The starting design is an 83-residue minibinder of three helices, lying across a macro domain-containing protein. All structures and outcomes here come from structure prediction rather than measurement, so real binding may differ.

Target sequence: MNGVQFVFVFGSNLAGRHGKGAALYAKQHFGAEYGVGVGRTGNAYAIPTKDRELRTLSLEVVEEGIKAFIEYARERAREAPYEIFILTPIGCGLAGHAKANIAEIFKRLSLPENVLLSNTWVTD

Starting binder sequence: MSSETKRKIRRYLDRMRRLNDIMQREYEELKRNGGSEEEILRLYLRFRDEAQRLFNKLSEYMFQLDDDELDKIWEELVRRENR

Predicted starting complex, target first:
Amino acid sequence: MNGVQFVFVFGSNLAGRHGKGAALYAKQHFGAEYGVGVGRTGNAYAIPTKDRELRTLSLEVVEEGIKAFIEYARERAREAPYEIFILTPIGCGLAGHAKANIAEIFKRLSLPENVLLSNTWVTD
Amino acid sequence: MSSETKRKIRRYLDRMRRLNDIMQREYEELKRNGGSEEEILRLYLRFRDEAQRLFNKLSEYMFQLDDDELDKIWEELVRRENR
């Protein structure tokens, strides 16, 4: 809502523990909230990649979370057009999903211009 | 994990954070000075383009790491920034 700003998009667990890795960084610096494992809090957006027991979610569920984020970012582009969503590596830090499988999801999707996706995902 | 890869990731993350801070300051100054919608859009596009360039470089190094290595980098950054 407050104009031009980065929003940190990170892989989470459904319990919202945010106790390690990128999720802990999001909690400390971008407003990710303990107990919230999906969606926007502060200047952070959680895309779930693990369940409450920290087991890897299926690729289909991860893709659903990515699509929900994309729809949210599109709505933000209309309502608060100067947010810049930094989509960090997600799912690829999980032993259960090869980077190529996650990259294929991004190659199929149309992302709004307010979402920064690494070209590493989409280059040949 | 090479110490060079870790150093590069830390450097690009620091640059991203600095870019965010500069962007926030410039936006607040522009608003205080009655900046037009066109001026705000130009500021946004410039910072988005720079953020994309930095993020591409950061991601190239992050994709070289396995999960444990990447988690340690994030946790090191948390410790250093909590000083």

Helix 1 follows the target's N-terminal stretch, V4 to F6. Helix 2 runs from target Y82 past I84, I86 and L116 to P89 and W121, while helix 3 rests against target G21 to H29. Each design modifies the parent sequence, meaning the best so far, and is compared with it.

M62V, late in helix 2, leaves computed binding about level. Methionine leans on target P89, whereas the shorter valine only grazes P89 and K99. Helix 1 gains contacts while helix 3 loses some with target G21, and the parent sequence stays.

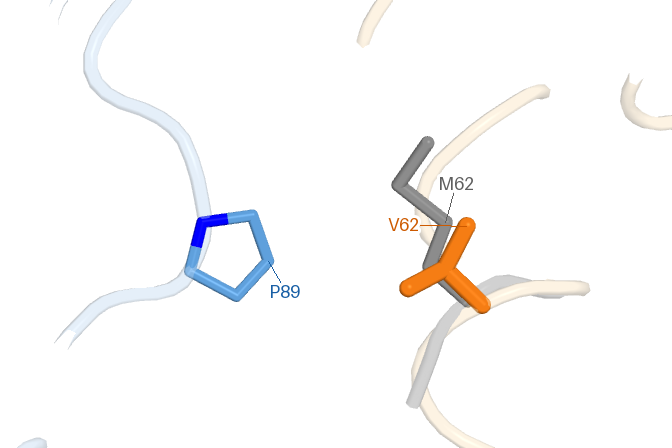
M62V beside target P89, with the old side chain in gray, the new one in orange and target residues in blue. Here and below, any dashes link polar atoms that lie close in one sampled model; some don't hold up in repeat predictions, and the text doesn't count them.

Q24K, in helix 1, has a neutral predicted effect. Lysine keeps glutamine's contact with target Q5 but gives up its hydrogen bond to the V4 backbone. Binder N20 picks up a bond to the backbone of target F6, which may compensate. The replacement is not kept.

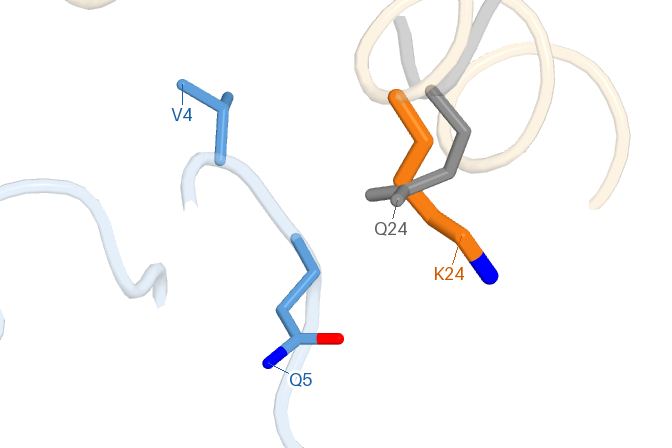
Q24K with target V4 and Q5.

F55L, in the middle of helix 2, outperforms the parent sequence in silico. Leucine retains phenylalanine's contacts with target I86, T88 and L116 to S118, losing only L87. Helix 1 meanwhile reaches target Y25 through L13 and R17, although binder Q24 and D71 lose contacts. A smaller hydrophobic side chain may let the helices settle more comfortably, and L55 is carried forward.

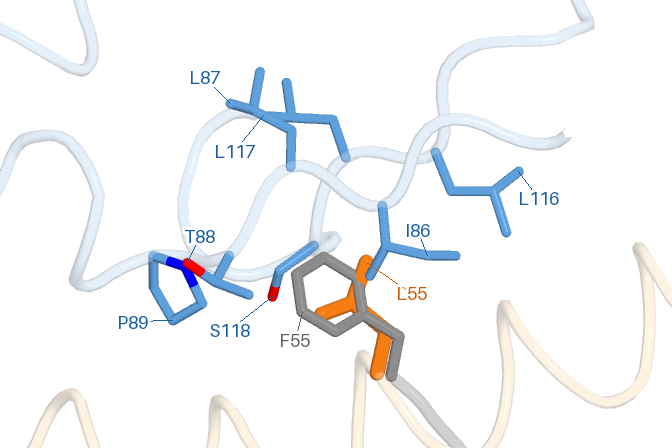
F55L among target I86 to P89 and L116 to S118.

With W74Y in helix 3, the modelled interaction gets stronger. Tyrosine sits against target G21, A22 and Y25 as tryptophan does, but no longer reaches I90. Binder M62 and L70 also leave I90, while R17 gains a hydrogen bond to target H29 and D71 returns to G21. The smaller ring perhaps fits better against this target helix. Y74 joins the parent sequence.

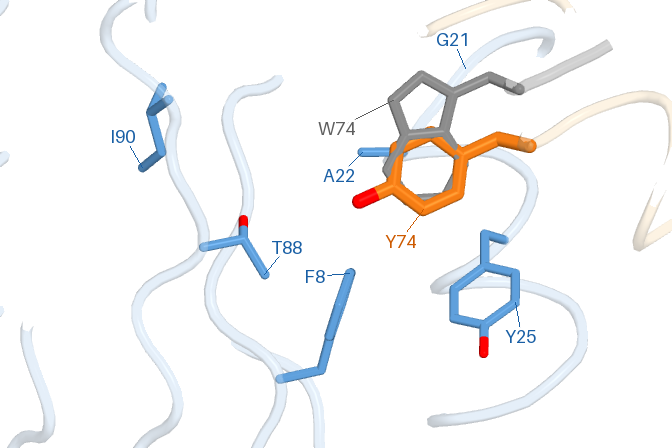
W74Y with target F8, G21, A22, Y25, T88 and I90.

Y27H, toward the end of helix 1, makes no clear difference in silico. Either ring lies against target G3 and V4, which suggests that the larger tyrosine is not essential here. The parent sequence is unchanged.

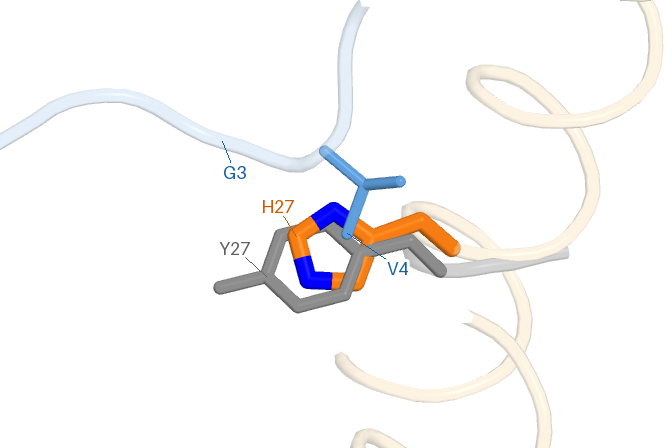
Y27H next to target G3 and V4.

Computed binding goes up when M23F in helix 1 is combined with S59T in helix 2. Phenylalanine covers the same target residues as methionine, V4, Q5, F6 and I84, offering a rigid ring to a largely hydrophobic patch. Threonine keeps serine's hydrogen bond to target S118, adds one to T120 and touches P89, plausibly helped by its extra methyl group. A few contacts elsewhere disappear, including the bond from binder E81 to target H29. Both replacements are kept, and their contributions cannot be separated.

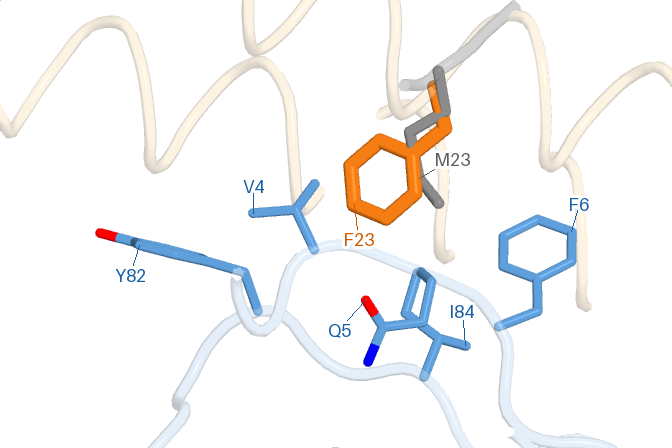
M23F with target V4, Q5, F6, Y82 and I84.

L41M, early in helix 2, performs much like the parent sequence in silico. Leucine only brushes target Y82, and the longer methionine makes fuller contact. That extra packing at the edge of the interface apparently matters little, and leucine stays.

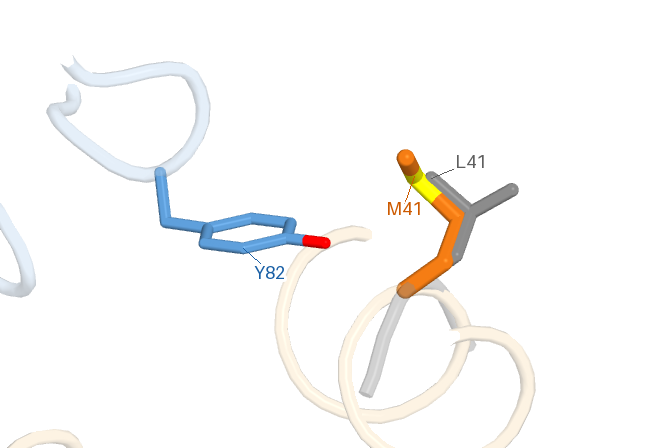
L41M beside target Y82.

For N20L in helix 1, the predicted effect is negative. Asparagine both touches target F6 and hydrogen-bonds to its backbone. Leucine touches Q5 and F6, but its side chain cannot form that bond. Binder M16 also loses target I86, and F23 loses Q5 and I84, so the bond may help hold helix 1 in register along the target strand. N20 is retained.

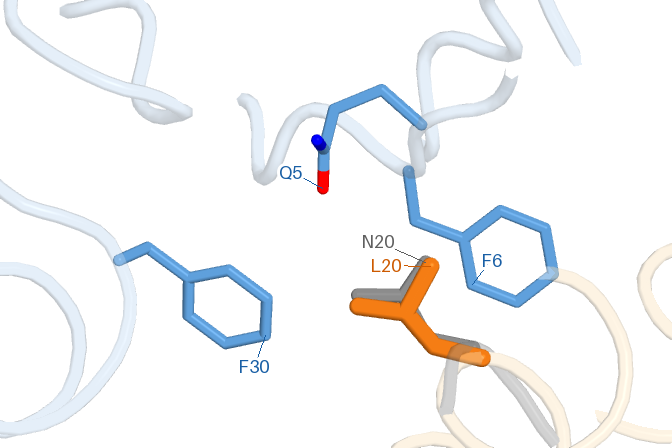
N20L with target Q5, F6 and F30.

Pairing Y27H in helix 1 with L41M in helix 2 leaves the modelled interaction about as strong as before. Histidine takes over tyrosine's contact with target V4, and methionine again sits closer to Y82 than leucine does. The result matches what each does alone, and neither is adopted.

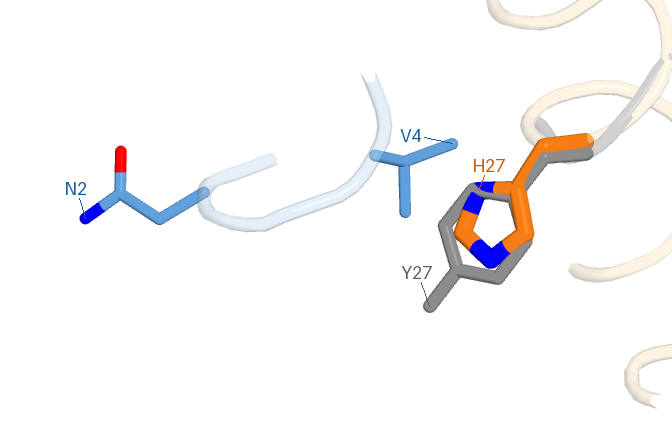
Y27H near target N2 and V4.

D67E, at the start of helix 3, has no clear effect on computed binding. Aspartate rests against target G93, while the longer glutamate trades that contact for a salt bridge with K50. Exposed salt bridges often yield little because water competes for both charges, which may apply here. The parent sequence keeps D67.

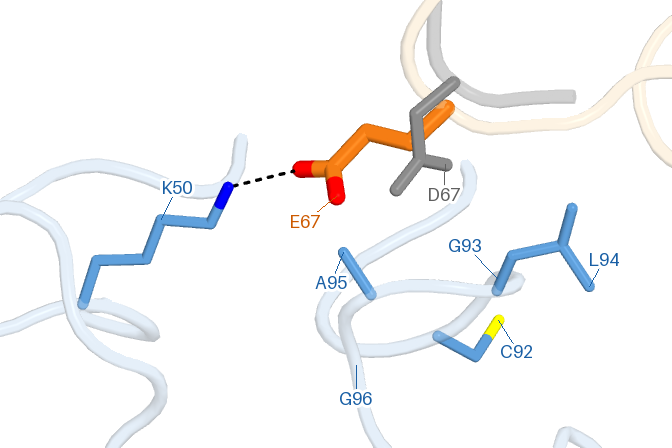
D67E with target K50 and the loop from C92 to G96.

Y44A in helix 2 and D71S in helix 3 together have a neutral predicted effect. Alanine keeps tyrosine's contact with target Y82 but loses I84, and serine only skims target G21, where aspartate sits closely. Binder L41 now meets Y82, perhaps making up some of the loss. The smaller side chains seem tolerated, but are not carried forward.

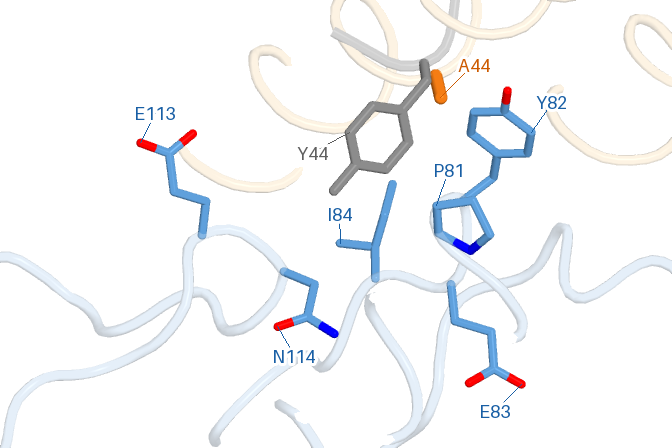
Y44A with target P81 to I84, E113 and N114.

The modelled interaction gets stronger with M62Q in helix 2 and E75T in helix 3. Glutamine preserves methionine's contact with target P89 while being more polar. Threonine, like glutamate, hydrogen-bonds to the backbone of target G21, but touches L24 instead of K20. Binder D71 now forms a salt bridge with target K20, possibly because the neighboring glutamate no longer competes, and E81 regains its hydrogen bond to target H29. Both replacements enter the parent sequence, though either could be responsible.

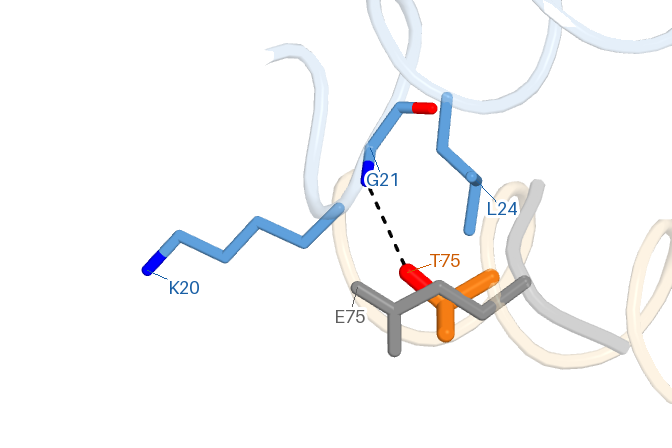
E75T with target K20, G21 and L24.

On this new parent sequence, Y27H again leaves computed binding where it is. Both rings touch target V4, so this part of helix 1 still seems indifferent to the choice. Tyrosine remains.

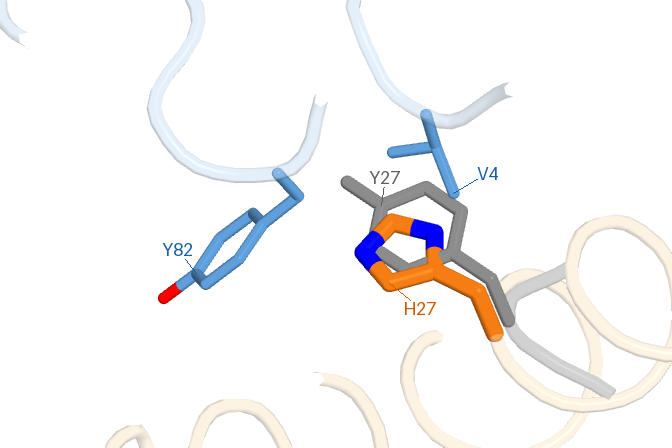
Y27H with target V4 and Y82.

E60A, in helix 2, neither outperforms nor underperforms in silico. Glutamate and alanine both lie just within reach of target T120, so removing the charge probably disturbs little. The replacement is dropped.

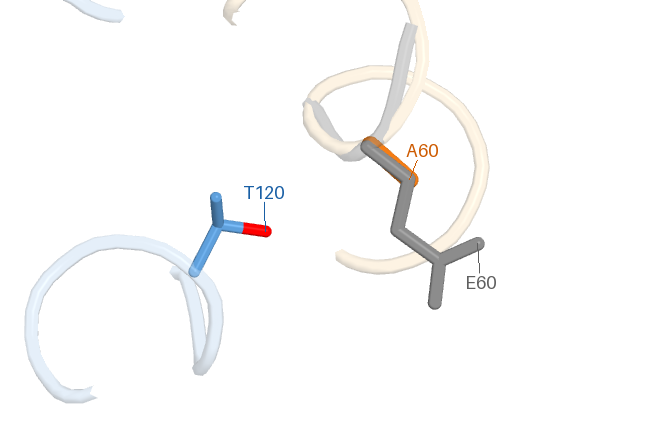
E60A near target T120.

R25A in helix 1 plus I40K in helix 2 produces no clear predicted change. Binder position 25 has no lasting contact with the target as either residue. Lysine lies against target Y82 as isoleucine does, presumably using the hydrocarbon part of its side chain, and binder Y27 also reaches Y82. Neither replacement is kept.

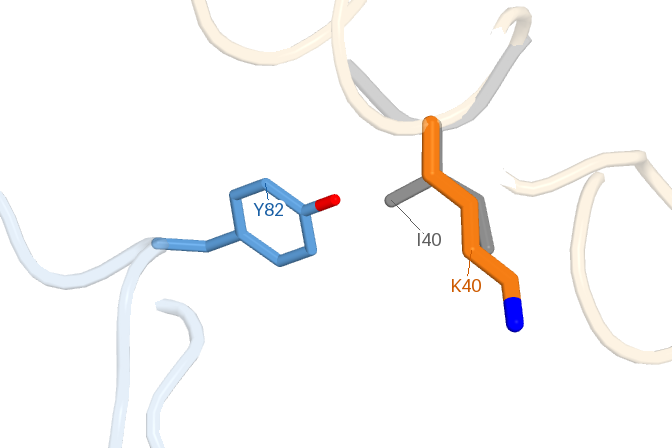
I40K beside target Y82.

N20L in helix 1, combined with K72R in helix 3, underperforms in silico. Position 72 makes no sustained target contact as lysine or arginine. Leucine again touches target Q5 and F6 without asparagine's bond to the F6 backbone, while binder F23 loses Q5 and I84, and Q24 loses Q5. Since N20L also lowers computed binding alone, it is the likely cause, and the parent sequence stands.

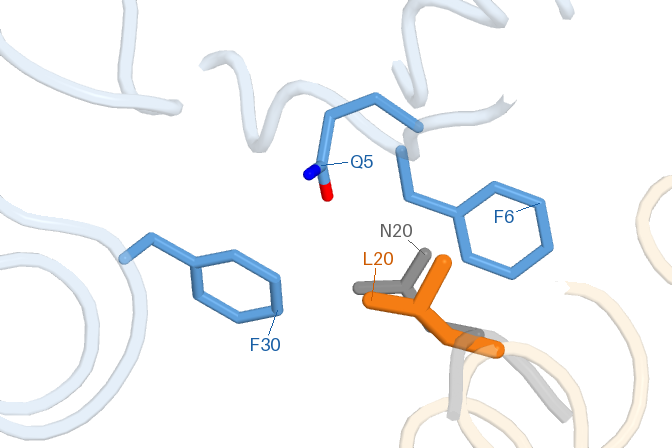
N20L alongside target Q5, F6 and F30.

The best design carries M23F, F55L, S59T, M62Q, W74Y and E75T. It far outperforms the starting design in silico, and its interface is predicted with confidence.

Final binder sequence: MSSETKRKIRRYLDRMRRLNDIFQREYEELKRNGGSEEEILRLYLRFRDEAQRLLNKLTEYQFQLDDDELDKIYTELVRRENR

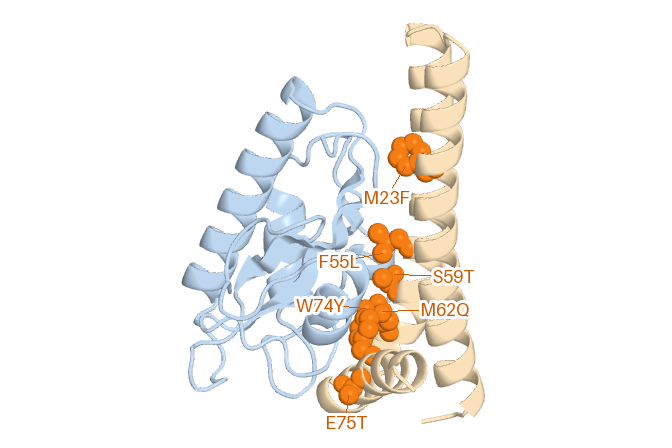
The whole final complex, with the target in pale blue, the binder in pale orange and the side chains that differ from the start as orange spheres.

For this target, the predictions favor hydrophobic cover of its strands, held in place by well-positioned hydrogen bonds. On helix 1, that means nonpolar M16, L19 and F23 around target F6, with asparagine at 20 to bond to the F6 backbone. On helix 2, they favor leucine over phenylalanine at 55, against target I86 and L116. Binder R48, Q52 and N56 bond to the target backbone at E113, L117 and N119, and F63 covers P89 and W121, although these positions were never varied. On helix 3, tyrosine is preferred to tryptophan at 74, facing target G21, A22 and Y25.

Small hydroxyl-bearing threonines suit position 59, by target S118 and T120, and position 75, by G21. Their support comes only from paired replacements, as does that for F23 and Q62. The replacements tried at binder positions 24, 25, 27, 40, 41, 44, 60, 67 and 71 bring little predicted change, so added packing on target Y82 or a salt bridge to K50 looks unrewarding. The clearest thing the predictions advise against is trading N20's backbone hydrogen bond for the purely hydrophobic contact of leucine.